# Designing an antibody against indole-3-glycerol phosphate synthase

An arginine offers a binder both a positive charge and a long side chain to lie against. One sat in a loop at the site studied here, on indole-3-glycerol phosphate synthase (trpC) from Aeropyrum pernix.

Target: MRDSFLQKAIASAKDRTSLLEEIAGNCSPKPGRPSLSSSIREWVYRVGGAVIAEYKRCSPSAGAISTLDPVSYVQATRDASAAYSVLTEPNWFCGSIELIPYFARYKPVLAKDFIVSETQIRIAACMGASAALLIMEALTPRELQELAAAASRYGVEVLVETPDASHAVEASRLAPGSIIGVNSRDLKTLRVDYEAMLREVSKAREQLPGEVILVAESGIDSPDKALKAFKAGAQAILVGTAFMKNPQLREKILAELLQIP

Starting antibody Fv: VH: EVQLVQSGAEVKKPGESLKISCKGSGYSFTSYWIEWVRQMPGKGLEWMGEIDPSDSYTKYEKNFKGQVTISADKSISTAYLQWSSLKASDTAMYYCARGTEWDLSPKYAFDIWGQGTLVTVSS VL: EIVLTQSPGTLSLSPGERATLSCRSSQSLVHDDSNTYLHWYQQKPGQAPRLLIYWVSNRDSGIPDRFSGSGSGTDFTLTISRLEPEDFAVYYCMQGTHYPLTFGGGTKVEIK

Co-folded model of the target and the binder:
Amino acid sequence: MRDSFLQKAIASAKDRTSLLEEIAGNCSPKPGRPSLSSSIREWVYRVGGAVIAEYKRCSPSAGAISTLDPVSYVQATRDASAAYSVLTEPNWFCGSIELIPYFARYKPVLAKDFIVSETQIRIAACMGASAALLIMEALTPRELQELAAAASRYGVEVLVETPDASHAVEASRLAPGSIIGVNSRDLKTLRVDYEAMLREVSKAREQLPGEVILVAESGIDSPDKALKAFKAGAQAILVGTAFMKNPQLREKILAELLQIP
Amino acid sequence: EVQLVQSGAEVKKPGESLKISCKGSGYSFTSYWIEWVRQMPGKGLEWMGEIDPSDSYTKYEKNFKGQVTISADKSISTAYLQWSSLKASDTAMYYCARGTEWDLSPKYAFDIWGQGTLVTVSS
Amino acid sequence: EIVLTQSPGTLSLSPGERATLSCRSSQSLVHDDSNTYLHWYQQKPGQAPRLLIYWVSNRDSGIPDRFSGSGSGTDFTLTISRLEPEDFAVYYCMQGTHYPLTFGGGTKVEIK
């Protein structure tokens, strides 16, 4: 039986944890890390929506996406971005925890990896991350609760990535106070279902308290798709490959956001 | 030899139920998605939906959701397409196809096709 | 839903001629992983479709090198460099990037 990508990524993350413990030692979370949720709420208040700009050099199926360096990416994206999502997974996404300090100087950073241990969360915070990704489909309910509790102890916010509205509601219950993502990418097939994601965001918005931040993830490659996601009830969008390949898309999305009263 | 063998042609009346089959052989049946494709007489190909036979996770095209049921019995390497109440507009050729094996570089193409099952629904 | 528009609807040619088939997508087929999941199938009368080309330009195993695919983003082409008698068939493009999966309307290549 072949392992799924998710299964391989989880196994790799467990192996990497031992190395992280050796390298990081007893590092402490950096003080003064800004709040991801506060930044999102500020942008929502000012312009009606927030953009999380993702730095992703590679993907599992495509390999290298872009050679754009972190400093150039920040220069192109910082003025319209509430936060950065930084891939730290080295094997398929060409990421590193050492990328976090570059981005953390400018905006709150979401450490994006296959997080399976609290050591990963602590080290991300040592490097300056404000939040960590938890993938609901990668974790048992107990594991999700335990990692969210660990993140709270380190002063790290959590974005829980979910496939649909029912999982979004469950995630909010299991990890109170977390930011909730709805992903248009099917984790089994890796195909994108943007229209389903819009429907599930709308359903989740109706079922969740207004104070819960919803993030629409994947498949947003045009200003129109960005605006539809906000209209469906997302307070933030997470945009990766589209920004890595076309920086002008960011400017177009910003122009649309600034025109909203 | 890797192949998908479908059940034989069906002639039915409106309102009748029907379940057609697609049996895989020569490969690990639970390692690949099974796709269902409709071809109405003289028309092109329409994706209906897919199933992962290992756990019966399904995806439907929106117009077929609620109109057909896709299922599988992994113990006999067989997928099914099923109607509870046929309509004349269901008259078509129905293909099963082998879809995506999970891989870091999936093709997302349908590389093996069944021979098709002709379903005729008439009064 | 992504619409794939194939042209021409029918292409009447003789054996030995070059066939050029177009597939245009209503939106980009570049996946957020940077790959493009655009495929071509051949269907002969009375037969099931057969995979020819995957990922825009990769021939499936056993497909003759007279079949080639090209294109990017929204515009794609299947080329048959020298038509053989067995190549007279209907050709469909399909996209696998977005749910729902969609096929083009087909191009019939027929004997002149």

All structures and binding effects described here came from computer prediction, not from experiments. Numbering ran sequentially along each chain. Binder residues are marked heavy or light; all others belong to the target.

## 1. Heavy S105->L, light Y99->K

The starting design had no reliable pose, so neither original residue had assignable contacts. The change seemed to do nothing for predicted binding. The variant was equally hard to place, and the starting design stayed.

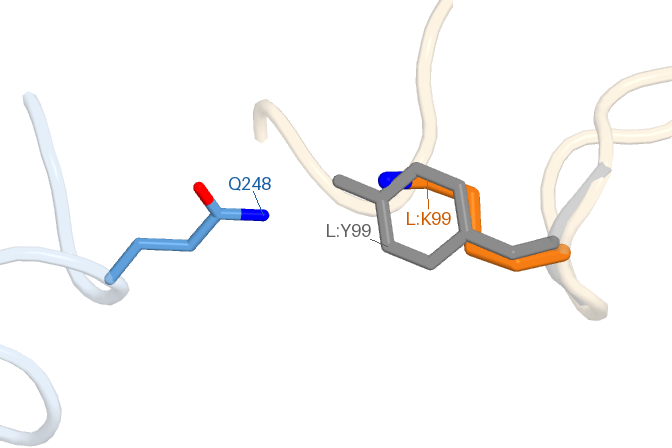
Light Y99->K near target Q248, with the old binder laid onto the new pose, the old side chain gray, the new orange and the target blue. Only one of the repeated predictions is pictured each time, with dashes for its possible hydrogen bonds; the text follows the consensus of the predictions, so the two can differ.

## 2. Heavy S31->D, heavy L104->S, light T97->Y

Again, the original residues had no known partners. Against the starting design, this variant won on predicted binding by a wide margin and became the best design so far.

Light Y97 hydrogen-bonded to target R185, lay against V192 and paired backbones with it. The backbone of heavy D31 bonded to R2, while heavy S104 found no lasting partner. The tyrosine plausibly anchored the target loop, although no substitution was tested alone.

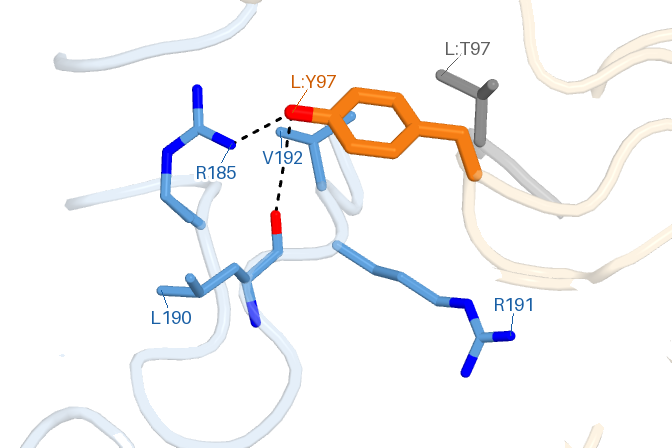
Light T97->Y with target R185, L190, R191 and V192.

## 3. Heavy D31->S, heavy S54->D, light S34->E

Heavy D31 had bonded to target R2, heavy S54 had grazed M1 and R2, and light S34 had brushed A62 and I65. The modelled grip was probably loosened, and the variant was dropped.

Heavy S31 kept the backbone bond, heavy D54 met M1, and light E34 bonded to S61 and formed a salt bridge with R185. However, heavy W102 left L190, a hydrophobic loss that may have outweighed these gains.

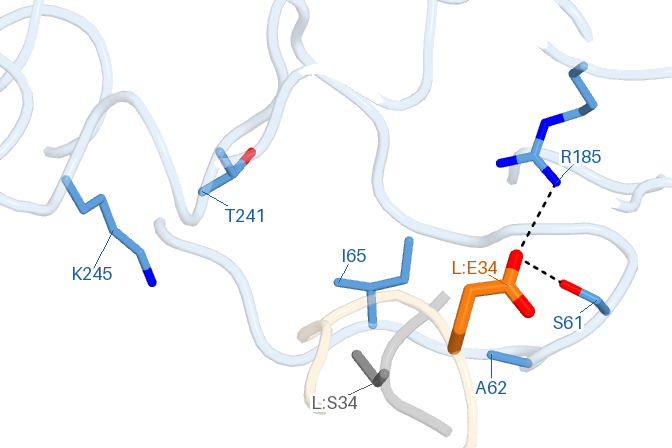
Light S34->E with target S61, A62, I65 and R185.

## 4. Light V30->E, light H31->Y, light S34->G

Light V30 had skimmed target D221, light S34 had skimmed A62 and I65, and light H31 had lacked a steady partner. The predicted interface was about equal to that of the best design so far, which stayed.

Light E30 formed a salt bridge with K245, whereas light Y31 and light G34 made only glancing contacts. Light Y99 lost its packing against T189, perhaps offsetting the gain.

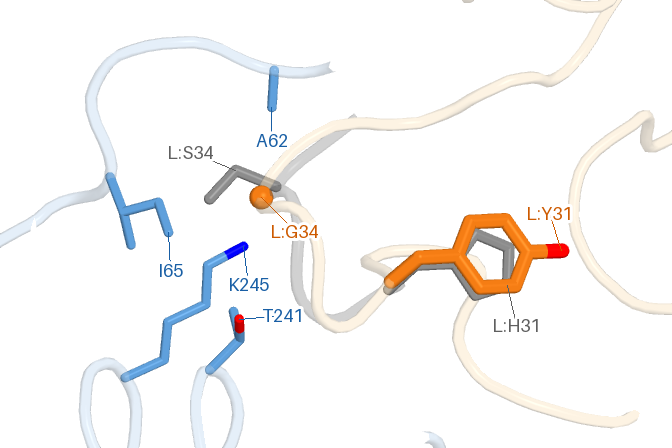
Light S34->G and light H31->Y with target A62, I65, T241 and K245.

## 5. Heavy K107->E, light V30->E, light D33->E

Light D33 had rested on target S59, light V30 had grazed D221, and heavy K107 had held no stable contact. The change seemed to hurt predicted binding badly and was discarded. No dependable pose remained, so contacts could not explain the loss.

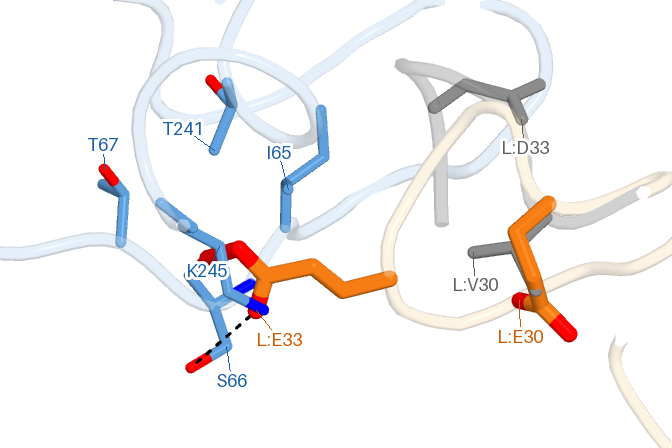
Light D33->E and light V30->E near target I65, T241 and K245, with the old binder overlaid on the new pose.

## 6. Light D33->E

Here only the aspartate resting on target S59 was replaced. Against the best design so far, the variant lost heavily on predicted binding and was dropped.

Light E33 formed a salt bridge with K245 instead, and heavy W102 again left L190. One extra methylene preserved the charge but, in this background, apparently favored a shifted pose.

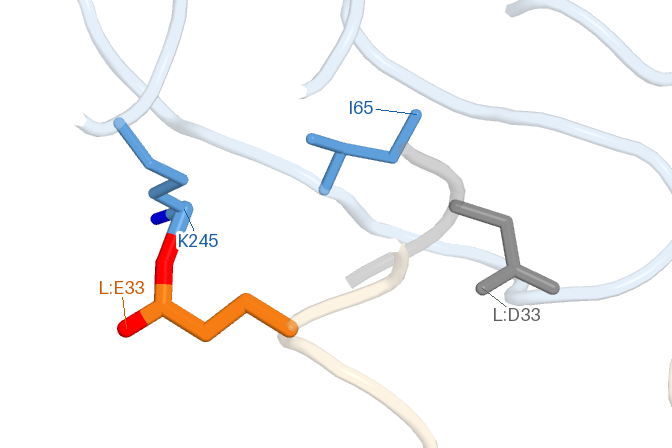
Light D33->E near target I65 and K245, with the old binder overlaid on the new pose.

## 7. Heavy S54->D, light H31->Y, light S34->G

Heavy S54 had brushed target M1 and R2, light S34 had brushed A62 and I65, and light H31 had lacked a regular partner. The computed grip was loosened, so nothing was kept.

Heavy D54 lay against R2 and bonded to its backbone, light Y31 grazed D221 and A242, and light G34 held nothing steadily. Heavy W102 gained D3 and S4 but lost L190, again suggesting that this contact mattered.

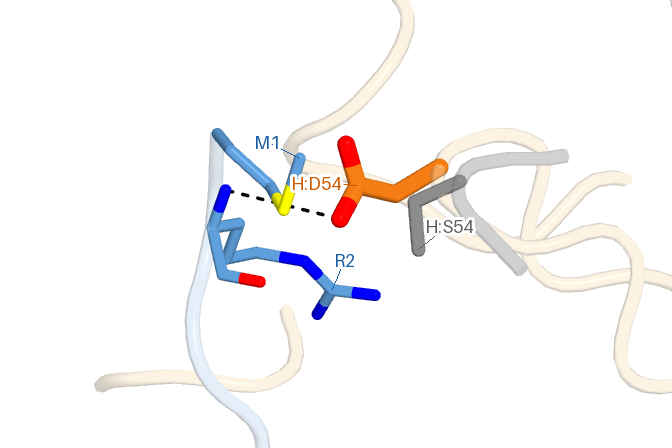
Heavy S54->D with target M1 and R2.

## 8. Light H31->Y, light D33->E, light N35->Y

Light D33 had leaned on target S59, light N35 had skimmed S61 and A62, and light H31 had been largely free. The predicted interface was slightly better, making this the best design so far.

Light Y31 lay against D221, and light E33 hydrogen-bonded to S61 and the A62 backbone. Light Y35 had no steady contact, while heavy W102 gained S61. The glutamate had been harmful alone, so one or both tyrosines probably changed how its loop sat.

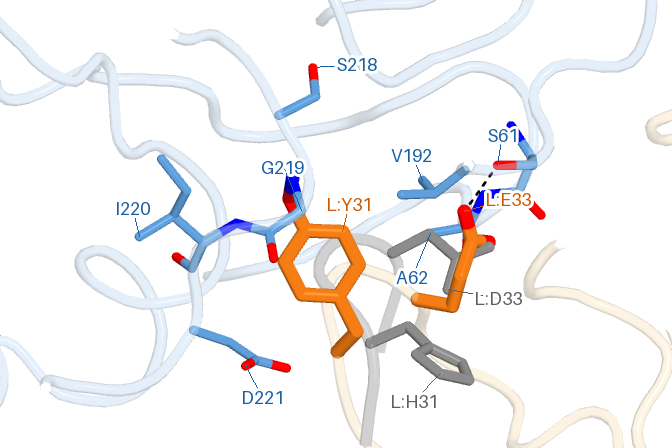
Light D33->E and light H31->Y with target S61, A62, G219 and D221.

## 9. Heavy S54->D, heavy E101->Y

Heavy S54 now had no lasting contact, and heavy E101 only just reached target R2. The change seemed to do little for predicted binding and was not kept.

Heavy D54 met M1, while heavy Y101 lay against T189 and R191, bonding to the latter. Heavy W33 and heavy D52 lost their packing on K188, so the variant may simply have traded contacts.

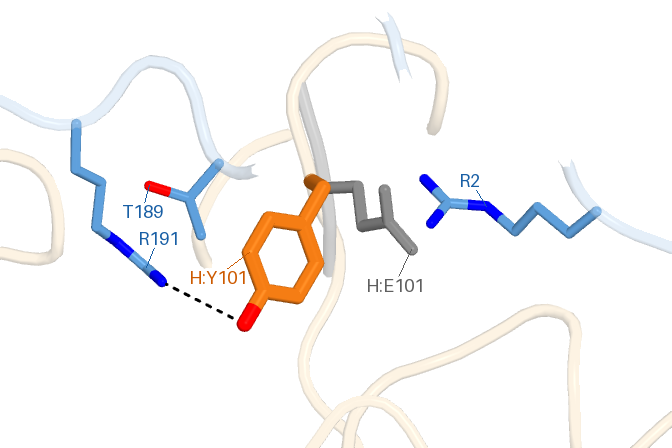
Heavy E101->Y with target R2, T189 and R191.

## 10. Heavy S54->D, light V30->E, light Y31->F

Light Y31 had rested on target D221, light V30 had grazed it, and heavy S54 had been unengaged. This variant roughly tied on predicted binding with the best design so far, which stayed.

Light F31 lay against G219 and D221, heavy D54 met M1, and light E30 found no steady partner. The ring at light position 31 apparently packed without needing a hydroxyl.

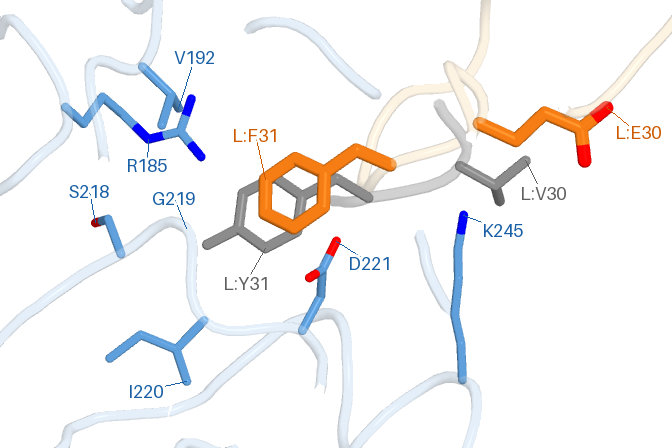
Light Y31->F and light V30->E with target G219, D221 and K245.

## 11. Heavy S54->D, heavy E101->Y, heavy K107->E, light W55->K

Heavy K107 had bonded to the backbone of target S61, and heavy E101 had brushed R2; the other two had lacked stable contacts. The modelled grip was slightly tightened, and all four substitutions were carried forward.

Heavy D54 rested on M1 and heavy Y101 on R2, where an aromatic ring could suit arginine's flat, charged end. Heavy E107 and light K55 held nothing steadily, yet only they distinguished this variant from variant 9. Their influence was presumably indirect, perhaps through loop shape.

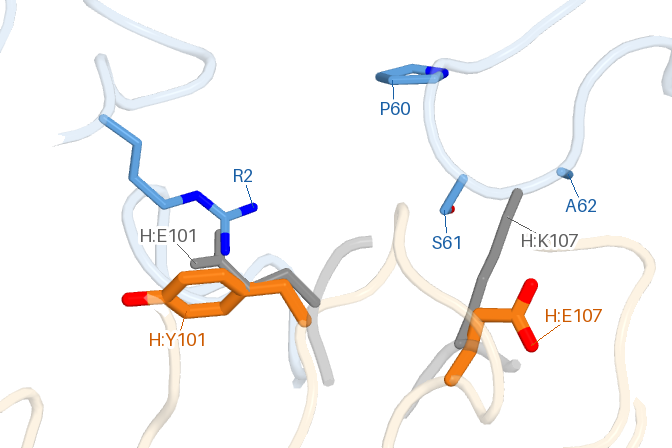
Heavy E101->Y and heavy K107->E with target R2, P60, S61 and A62.

## 12. Heavy Y101->W, light Y31->K

Heavy Y101 had lain against target R2, while light Y31 now only skimmed D221 and T241. The predicted interface was worse than that of the best design so far, and the variant was dropped.

Heavy W101 touched R2 and K188. Light K31 bonded to S61 but brought its positive charge close to R185, and heavy W102 lost S61. Repulsion was a plausible cause, though the tryptophan could have contributed.

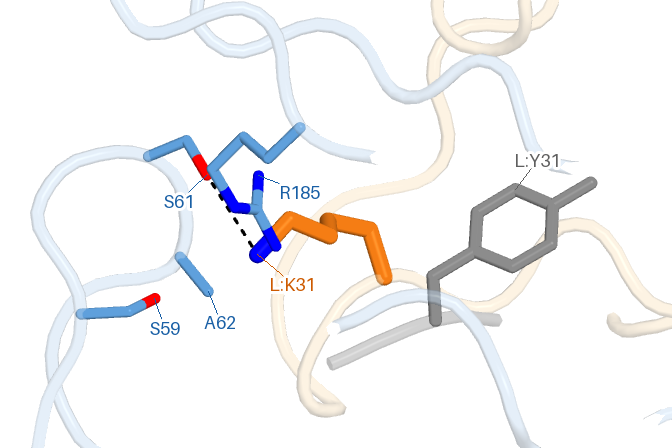
Light Y31->K near target S59, S61, A62 and R185, with the old binder overlaid on the new pose.

## 13. Light V30->E, light S34->G

Light S34 had hydrogen-bonded to target K245, and light V30 had lacked a steady partner. The change seemed to make no real difference to predicted binding and was left out.

Light G34 merely brushed A62 and K245, but the backbone of light E30 bonded to K245, possibly replacing the serine's contribution.

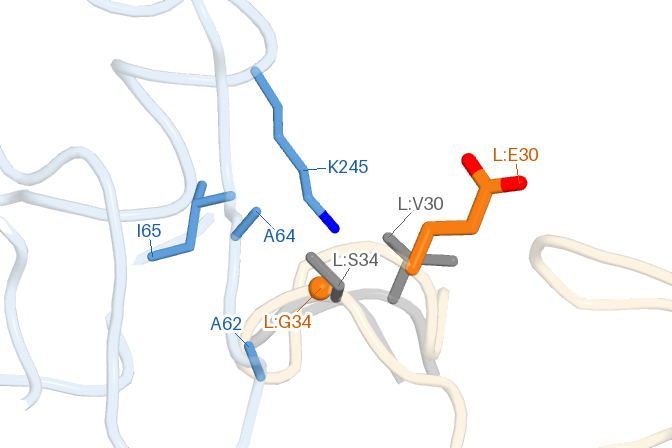
Light S34->G and light V30->E with target A62, A64, I65 and K245.

## 14. Heavy S56->D, light Y31->F, light S34->G

Heavy S56 had been unengaged, light Y31 had grazed target D221 and T241, and light S34 had bonded to K245. The variant about tied on predicted binding, leaving the best design so far unchanged.

Heavy D56 stayed unengaged, light F31 rested on D221, and light G34 skimmed A62 and I65. Heavy D52 replaced heavy D103 as R2's salt-bridge partner, perhaps an even exchange.

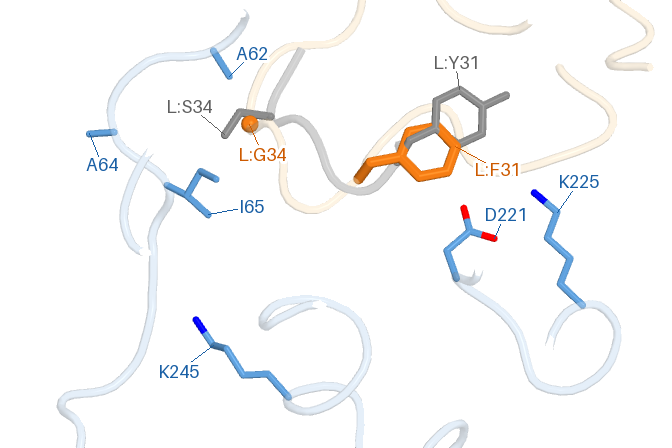
Light Y31->F and light S34->G with target A62, I65, D221 and K245.

## 15. Light S34->G, light D60->F

Light S34 had bonded to target K245, while light D60 had made no lasting contact. The computed grip stayed much as it was, and neither substitution was adopted.

Light G34 only grazed A62 and K245, and light F60 found no partner. Once more, the serine's hydrogen bond appeared dispensable.

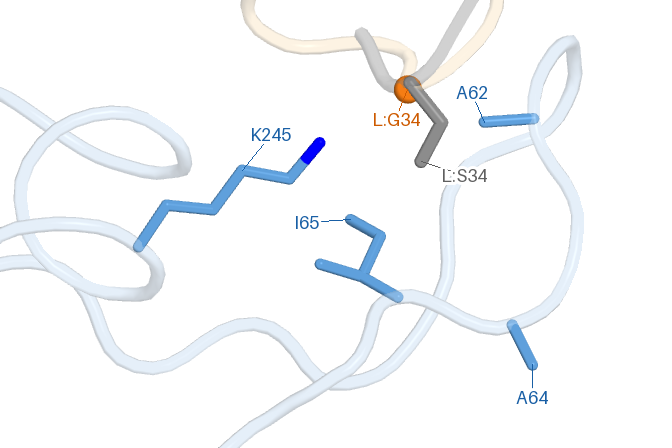
Light S34->G with target A62, A64, I65 and K245.

## What the target wanted from a binder

Variant 11 was the best overall, with a confidently modelled interface and far better predicted binding than the start. It combined the substitutions of variants 2, 8 and 11.

Final design: VH: EVQLVQSGAEVKKPGESLKISCKGSGYSFTDYWIEWVRQMPGKGLEWMGEIDPDDSYTKYEKNFKGQVTISADKSISTAYLQWSSLKASDTAMYYCARGTYWDSSPEYAFDIWGQGTLVTVSS VL: EIVLTQSPGTLSLSPGERATLSCRSSQSLVYDESYTYLHWYQQKPGQAPRLLIYKVSNRDSGIPDRFSGSGSGTDFTLTISRLEPEDFAVYYCMQGYHYPLTFGGGTKVEIK

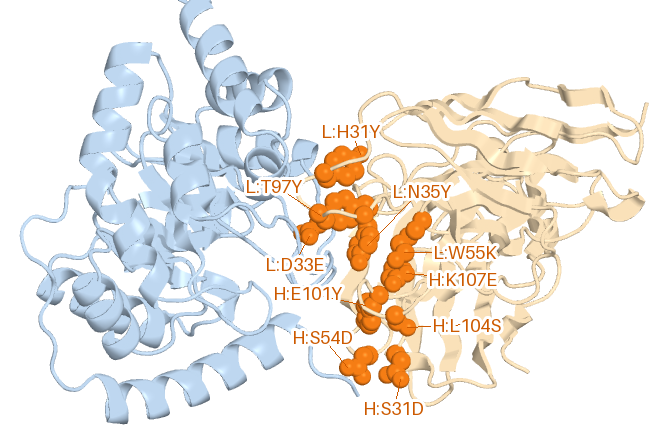
The final complex, with the target pale blue, the binder pale orange and side chains that differ from the start as orange spheres.

The predictions favored aromatic side chains along the target loop from R185 to D193. Light Y97 and light Y99 both paired backbones with V192, heavy Y57 covered D186 and K188, heavy W33 met T189, and heavy Y108 met R191. Heavy W102 lay against F5, P60, S61 and L190.

They also favored acids facing the target's positive charges: light D32 and light E33 at R185, heavy E50 at R191, heavy D52 and heavy D55 at K188, and heavy D103 at R2. Heavy K59 supplied the reverse pairing with D186. Light position 31 accepted tyrosine or phenylalanine, and light position 34 serine or glycine.

The predictions disfavored light E33 without its accompanying tyrosines, variants that pulled heavy W102 off L190 and, less certainly, a lysine near R185. Extra salt bridges often brought no predicted gain when existing packing was lost.